The target is a transcriptional regulator of the HxlR family.

Target sequence: MYQQKLPKEYYCTVDYGLDIFGGKWKPRILCILGHVNSMRYGELKAQMENISDAALADSLHELQQAGIIERQQFNEMPIRVEYSLTAEGKSLIPVLDTISNWAIKHSDAEIYTGKHFEKVHRAKFEN

Starting binder sequence: MDFLKEKYPSEQLPGIIEIYIDGYVSDGYTPEQIAEVLESLSPEEVKQIGAEVLKRQVEIARQ

Predicted complex (target, then binder):
Amino acid sequence: MYQQKLPKEYYCTVDYGLDIFGGKWKPRILCILGHVNSMRYGELKAQMENISDAALADSLHELQQAGIIERQQFNEMPIRVEYSLTAEGKSLIPVLDTISNWAIKHSDAEIYTGKHFEKVHRAKFEN
Amino acid sequence: MDFLKEKYPSEQLPGIIEIYIDGYVSDGYTPEQIAEVLESLSPEEVKQIGAEVLKRQVEIARQ
């Protein structure tokens, strides 16, 4: 399979990784999907405060192009479409957990909001 | 849709538009309303994307 060429040089492999899963919305999408088997577009949007349809669609498309998520259509009435992590996408969850743990350790408690958000980033409350 | 042509190569347009349609369906838009939102595309692009949207609507109606 011909691989798409990357237009820029990387001084650090972290830059390459962040080009795939970094930015304002993608890490949050991945954290949400990491706690479920799959999720509908509207449910995902509802958990992401103030994201536009354009930003969500663009983020989902880019994650799909990178092989990190997949879109699955179920032929039922009405037709159901859901998004989920691929195996490669699931391998990013420990990476995001590490980022979250670092942030929790080096932050004021005031930056945490909601128990759901805390559960996503502080999995030690989950059995 | 002209903004999508600026951002994505033409071979990716069916995929990104498909996800945009997921958003419109989630928001309760009818096929007619979705077609209206997509009106900025060229006639050829409308026919291609319209066929895919119609396939979904026919599949929904058959179930």

All structures and binding effects here are computed, so experiments could show something different.

## Candidate 1: I19Y

The edit I19Y, in the binder's first helix, is predicted to impair binding relative to the starting design. The isoleucine rests against the target's A57, L60 and H61, whereas the tyrosine variant cannot be placed reliably on the target. A large ring with a polar tip may fit poorly on a patch that accommodates a compact, nonpolar side chain. The edit is dropped.

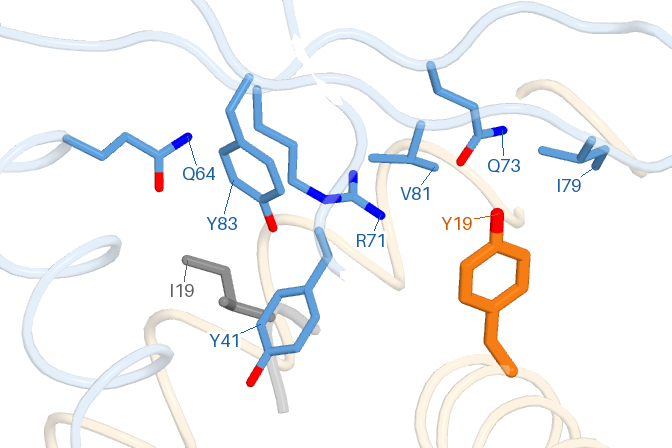
I19Y is overlaid on the earlier pose near target residues including Y41, Q64 and Y83, with the old side chain gray, the new one orange and the target's residues blue. Dashes in these pictures mark polar contacts in a single prediction; some don't hold up in repeat predictions, and the text doesn't count them.

## Candidate 2: E18N

Binding is predicted to be impaired by E18N, also in helix 1. The binder's E18 lies along the target's R71 and forms a salt bridge with it. Asparagine is shorter and neutral, so it cannot supply that charge pairing. This is a likely cause, although the variant's modelled position is too uncertain to show what N18 does. The starting design stays.

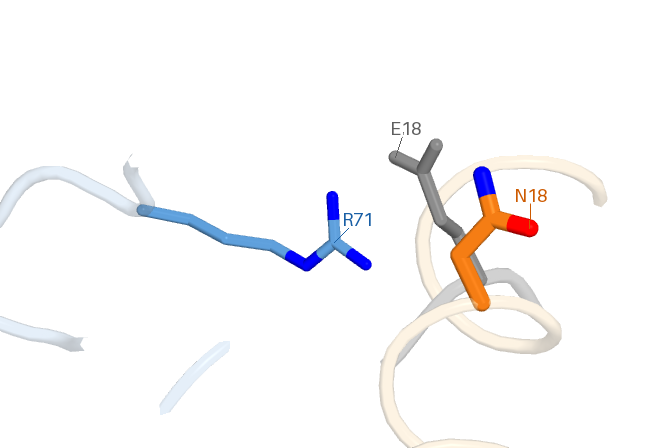
E18N is shown beside the target's R71.

## Candidate 3: Q12M

Q12M puts methionine into helix 1 and is predicted to impair binding. The original glutamine hydrogen-bonds to the target's H61, and no dependable arrangement of the complex emerges after the edit. Methionine has a similar reach but lacks the amide, which suggests that the polar group matters here. The binder keeps Q12.

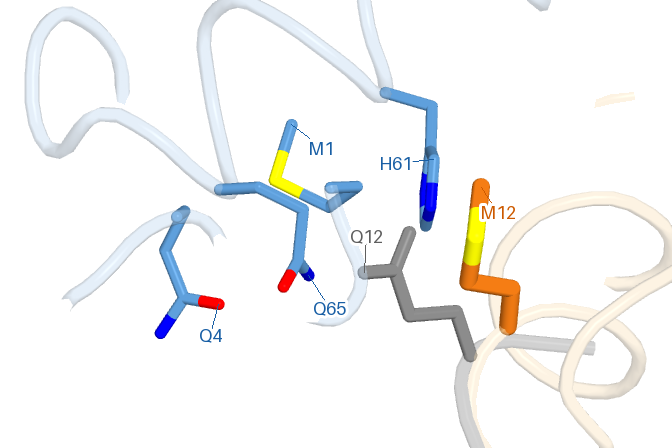
Q12M appears with the target's M1, Q4, H61 and Q65.

## Candidate 4: E18Y

Introducing an aromatic ring with E18Y is predicted to impair binding, so the starting design remains the best design so far. Tyrosine could in principle stack against the target's R71, the glutamate's salt-bridge partner, but there is no trustworthy structure to support that. As with asparagine, the missing negative charge is a plausible explanation.

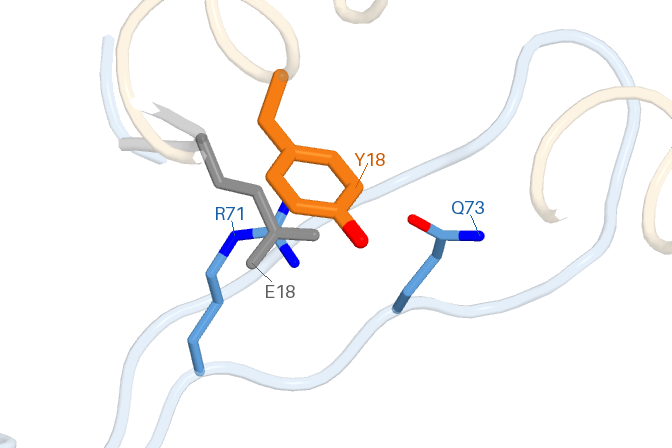
E18Y is superimposed on the earlier pose, next to the target's R71 and Q73.

## Candidate 5: I19Q

The edit I19Q is predicted to impair binding and is not kept. It puts a polar amide where the binder's isoleucine meets the target's A57, L60 and H61, and it leaves the binder's placement uncertain. Burying an amide is costly unless its hydrogen bonds are satisfied. Together with the tyrosine result, this points to a preference for an aliphatic side chain.

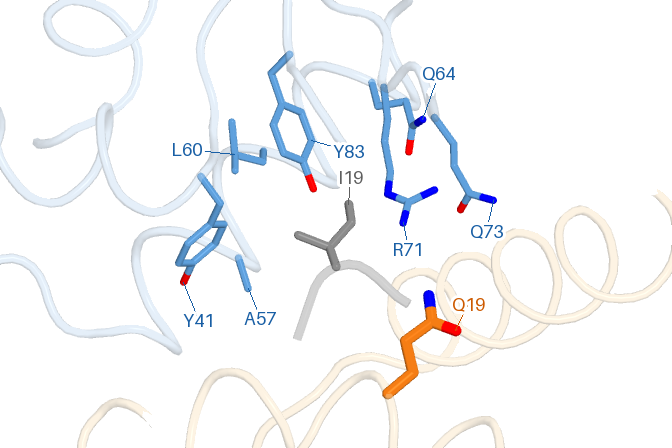
I19Q is laid over the earlier pose among target residues including A57, L60 and Y83.

## Candidate 6: F3H

F3H, in the loop near the binder's N terminus, is predicted to improve binding. Neither phenylalanine nor histidine keeps a steady contact with the target, and the differences appear elsewhere. The binder's D22 now touches the target's V81, while R56 and I60 in binder helix 3 reach the target's I79 and M77, respectively. The binder's S26 loses its hydrogen bond to the backbone of the target's G42.

The added packing may account for the gain, but the contacts do not explain how position 3 brings it about. F3H is carried forward in the best design so far.

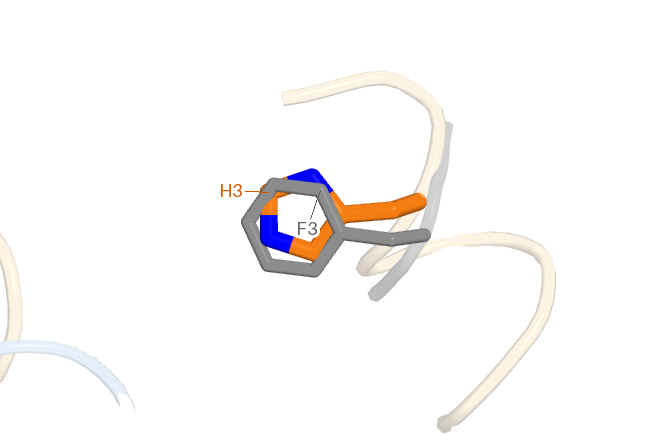
F3H is shown with no target residue near enough to draw.

## Candidate 7: D22Y

Made on the F3H design, D22Y is predicted to impair binding severely. The aspartate in helix 1 forms a salt bridge with the target's R71, hydrogen-bonds to its Y83, and sits against its Y41 and V81. With tyrosine there, the complex has no well-defined arrangement. The edit probably both removes the charge pairing and crowds a site suited to a short side chain. The binder retains D22.

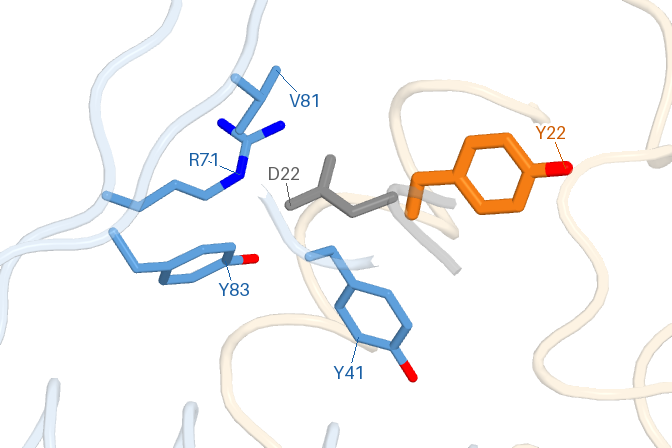
D22Y is overlaid on the earlier pose with the target's Y41, R71, V81 and Y83.

## Candidate 8: R56I

Predicted binding is essentially unchanged by R56I in helix 3. The arginine leans on the target's I79, while the isoleucine finds no lasting partner. The binder's I60 also loses touch with the target's M77 and P78, and its S26 gains contact with the target's Y41. Either these changes offset one another or the lost contacts contribute little. The edit is not carried forward.

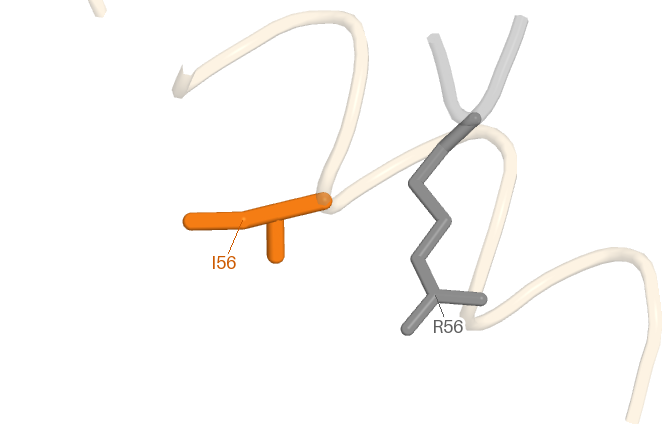
R56I is shown with the old binder laid onto the new pose and no target residue close enough to draw.

## Candidate 9: Y8T

Y8T, in the loop before helix 1, is predicted to impair binding greatly. The binder's Y8 hydrogen-bonds to the target's D58 and rests against its H61. Threonine also has a hydroxyl, but is probably too short to deliver it to the same place, and it has no ring. The variant gives no reliable structure for checking this, and the edit is discarded.

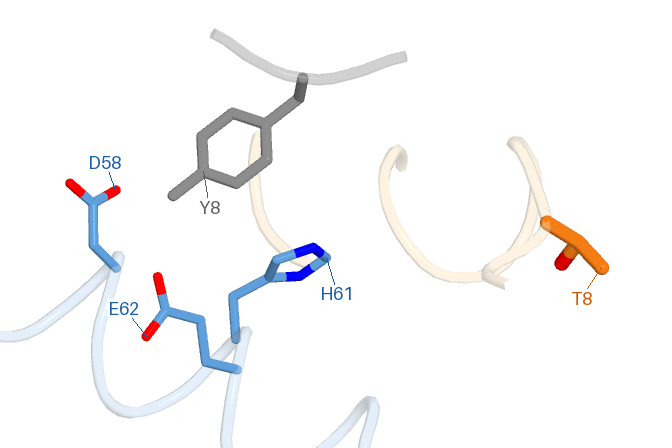
Y8T is superimposed on the earlier pose beside the target's D58, H61 and E62.

## Candidate 10: Y8F

Removing the tyrosine's hydroxyl with Y8F is predicted to impair binding sharply. Phenylalanine keeps a ring that could meet the target's H61, but it cannot hydrogen-bond to the target's D58, and the binder's position again becomes uncertain. The two edits at this position suggest that the site needs a hydroxyl held at the end of a ring. The F3H design remains the best design so far.

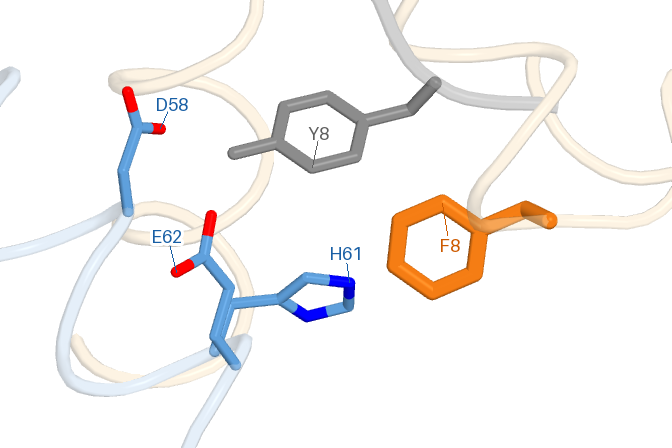
Y8F is laid over the earlier pose with the target's D58, H61 and E62.

## Candidate 11: S42K

S42K, in a binder loop, is predicted to improve binding greatly. Neither serine nor lysine makes a persistent contact with the target, but the binder settles into a shifted position. Its I19 gains contact with the target's Y41, its V25 meets the target's I79, and its S26 recovers the hydrogen bond to the target's G42 backbone. The binder's Y20 and D22 give up packing against the target's A54 and Y41, respectively.

The binder's D27 is also no longer close to the target's D53. Less repulsion between these acids and better seating of helix 1 may both help, though the contacts do not reveal why the lysine causes the shift. The best design so far now carries F3H and S42K.

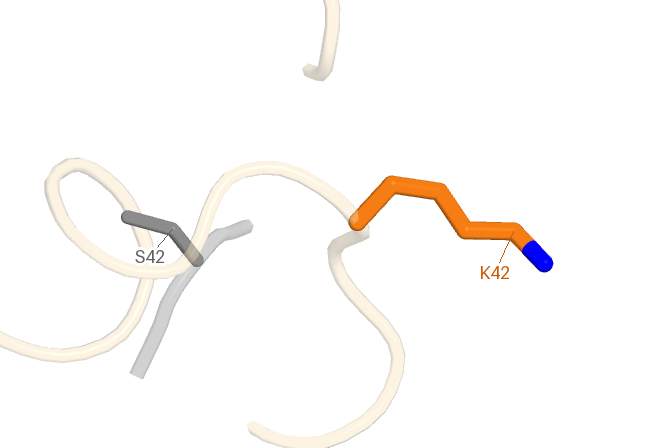
S42K is shown with the old binder overlaid on the new pose and no target residue within drawing range.

## Candidate 12: E18F

On the design with F3H and S42K, E18F is predicted to impair binding heavily. Phenylalanine cannot replace the glutamate's salt bridge to the target's R71, and the variant has no convincing placement. An amide and two aromatic side chains have now fared worse here, which suggests that charge matters more than surface to lay against the arginine. The binder keeps E18.

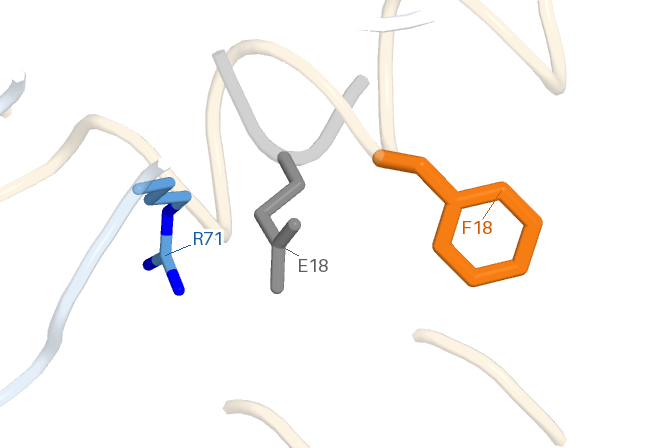
E18F is superimposed on the earlier pose next to the target's R71.

## Candidate 13: I19Q

I19Q, this time alongside F3H and S42K, is predicted to impair binding by a wide margin. The isoleucine nestles among the target's Y41, A57, L60 and H61. Of these, glutamine retains only A57, while adding a hydrogen bond to the target's Y83. The binder shifts, and its Y8 no longer rests on the target's H61. The new hydrogen bond apparently cannot repay the lost packing, and the edit is dropped.

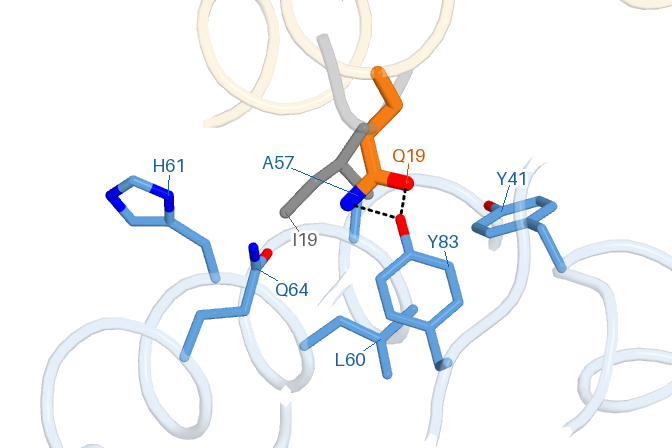
I19Q appears among the target's Y41, A57, L60, H61, Q64 and Y83.

## Candidate 14: G23A

Adding a methyl group to helix 1 with G23A leaves predicted binding about the same. Glycine only grazes the target's Y41, whereas alanine sits against it. The binder's I19 and D22 also gain packing with the target's Y83 and Y41, respectively. However, the binder's S26 loses its hydrogen bond to the target's G42 backbone, and its D27 returns close to the target's D53. The gains and costs may cancel, and the glycine stays.

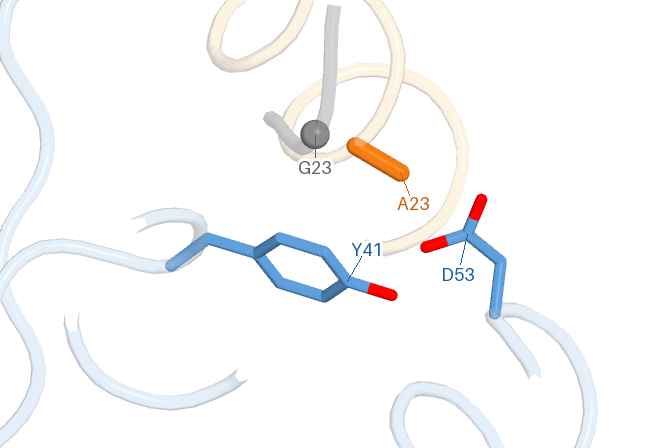
G23A is shown with the target's Y41 and D53.

## Candidate 15: Q57M

Q57M, in helix 3, is predicted to impair binding strongly. The binder's Q57 lies against the target's Q73 and shares a backbone-mediated hydrogen bond with it, while methionine holds no steady contact. The binder moves, and its E18, I19 and V25 lose packing against the target's R71, Y41 and I79, respectively.

In exchange, the binder's Y20 touches the target's A54 and hydrogen-bonds to its D58, and the binder's D22 meets the target's Y41. These gains seem insufficient, suggesting that Q57 helps hold the whole binder in a favorable orientation. The edit is not kept.

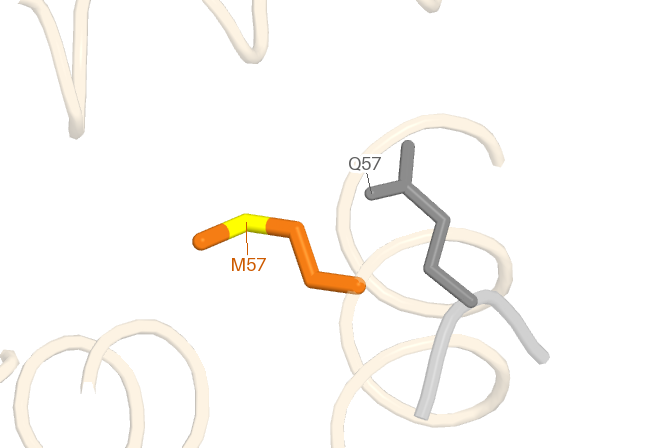
Q57M is shown with the old binder laid onto the new pose and no target residue near enough to include.

## Candidate 16: A61K

Binding is predicted to be greatly impaired by A61K, near the end of helix 3. The alanine touches the target's M77, and its backbone hydrogen-bonds to that of the target's E76. Lysine reaches both M77 and I79 on the target but loses the backbone bond.

In helix 1, the binder's Y20 and D22 gain packing with the target's A54 and Y41. However, its I19 leaves the target's Y41, its D22 loses packing with the target's Y83, and its S26 loses the bond to the target's G42. The binder's D27 also approaches the target's D53 again. A small residue may be what lets the backbones meet without disturbing the rest, and the alanine is retained.

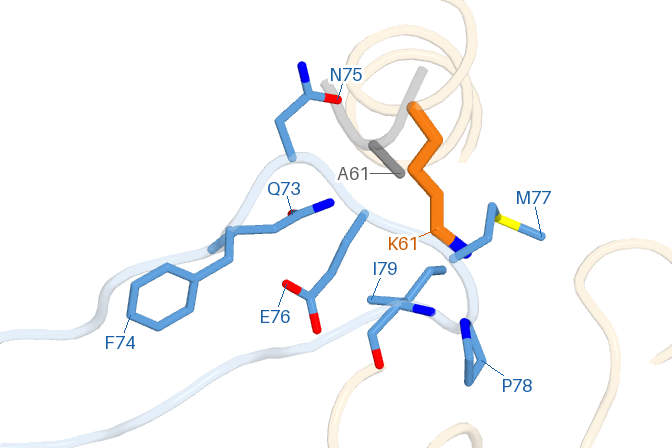
A61K is shown beside the target's Q73 through I79, including E76 and M77.

## Candidate 17: Q57L

The edit Q57L is predicted to impair binding severely and is set aside. Leucine loses the glutamine's contacts with the target's Q73, and the binder shifts with the same gains and losses in helix 1 as for methionine. Since a flexible and a branched nonpolar side chain behave alike, glutamine's polar amide is probably the important feature.

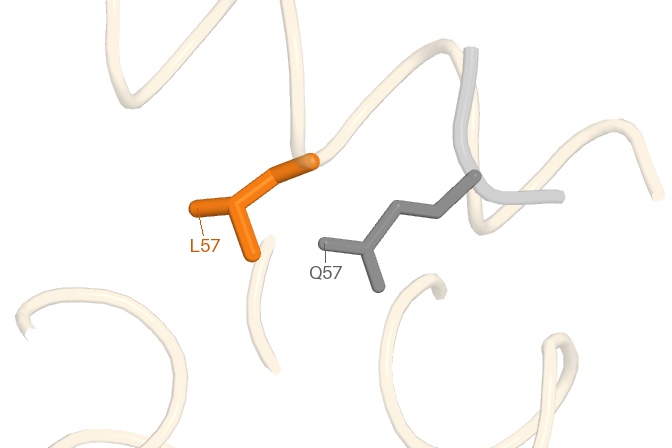
Q57L is shown with the old binder superimposed on the new pose and no target residue close enough to draw.

## The final design

The best design overall is candidate 11, which carries F3H and S42K. Its interface is modelled with confidence, and it is predicted to bind far better than the starting design.

Final binder sequence: MDHLKEKYPSEQLPGIIEIYIDGYVSDGYTPEQIAEVLESLKPEEVKQIGAEVLKRQVEIARQ

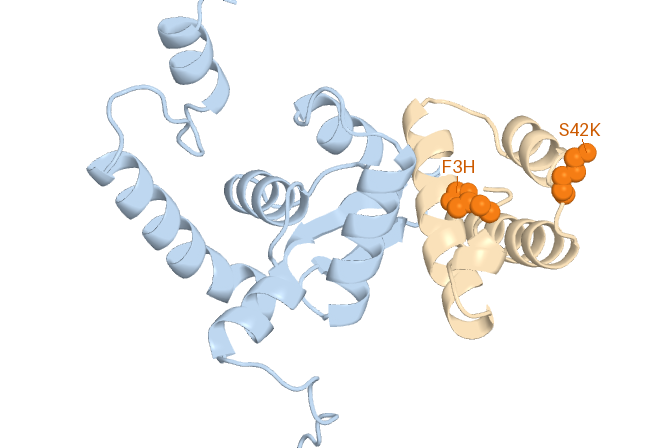
The whole final complex is shown with the target pale blue, the binder pale orange and the side chains changed by F3H and S42K as orange spheres.

## What this target wants from a binder

The predictions favor a first helix that combines nonpolar packing with well-placed acids. The binder's aliphatic I19 fits among the target's Y41, A57, L60 and H61. Its E18 and D22 pair with the target's R71, and D22 also hydrogen-bonds to the target's Y83. Nearby, the favored binder residues are Y8 and Q12, which hydrogen-bond to the target's D58 and H61, respectively. In helix 3, the predictions favor glutamine at 57 against the target's Q73, and a small alanine at 61 beside the target's E76 and M77.

Away from the interface, H3 and K42 are favored in the binder, apparently through indirect effects, while G23A and R56I make little difference. The predictions argue against neutral replacements for the acids at binder positions 18 and 22, a polar or bulky residue at 19, loss of the hydrogen-bonding reach at 8 or 12, nonpolar residues at 57, and lysine at 61. Keeping the binder's D27 away from the target's D53 may also help, although no edit tests that alone.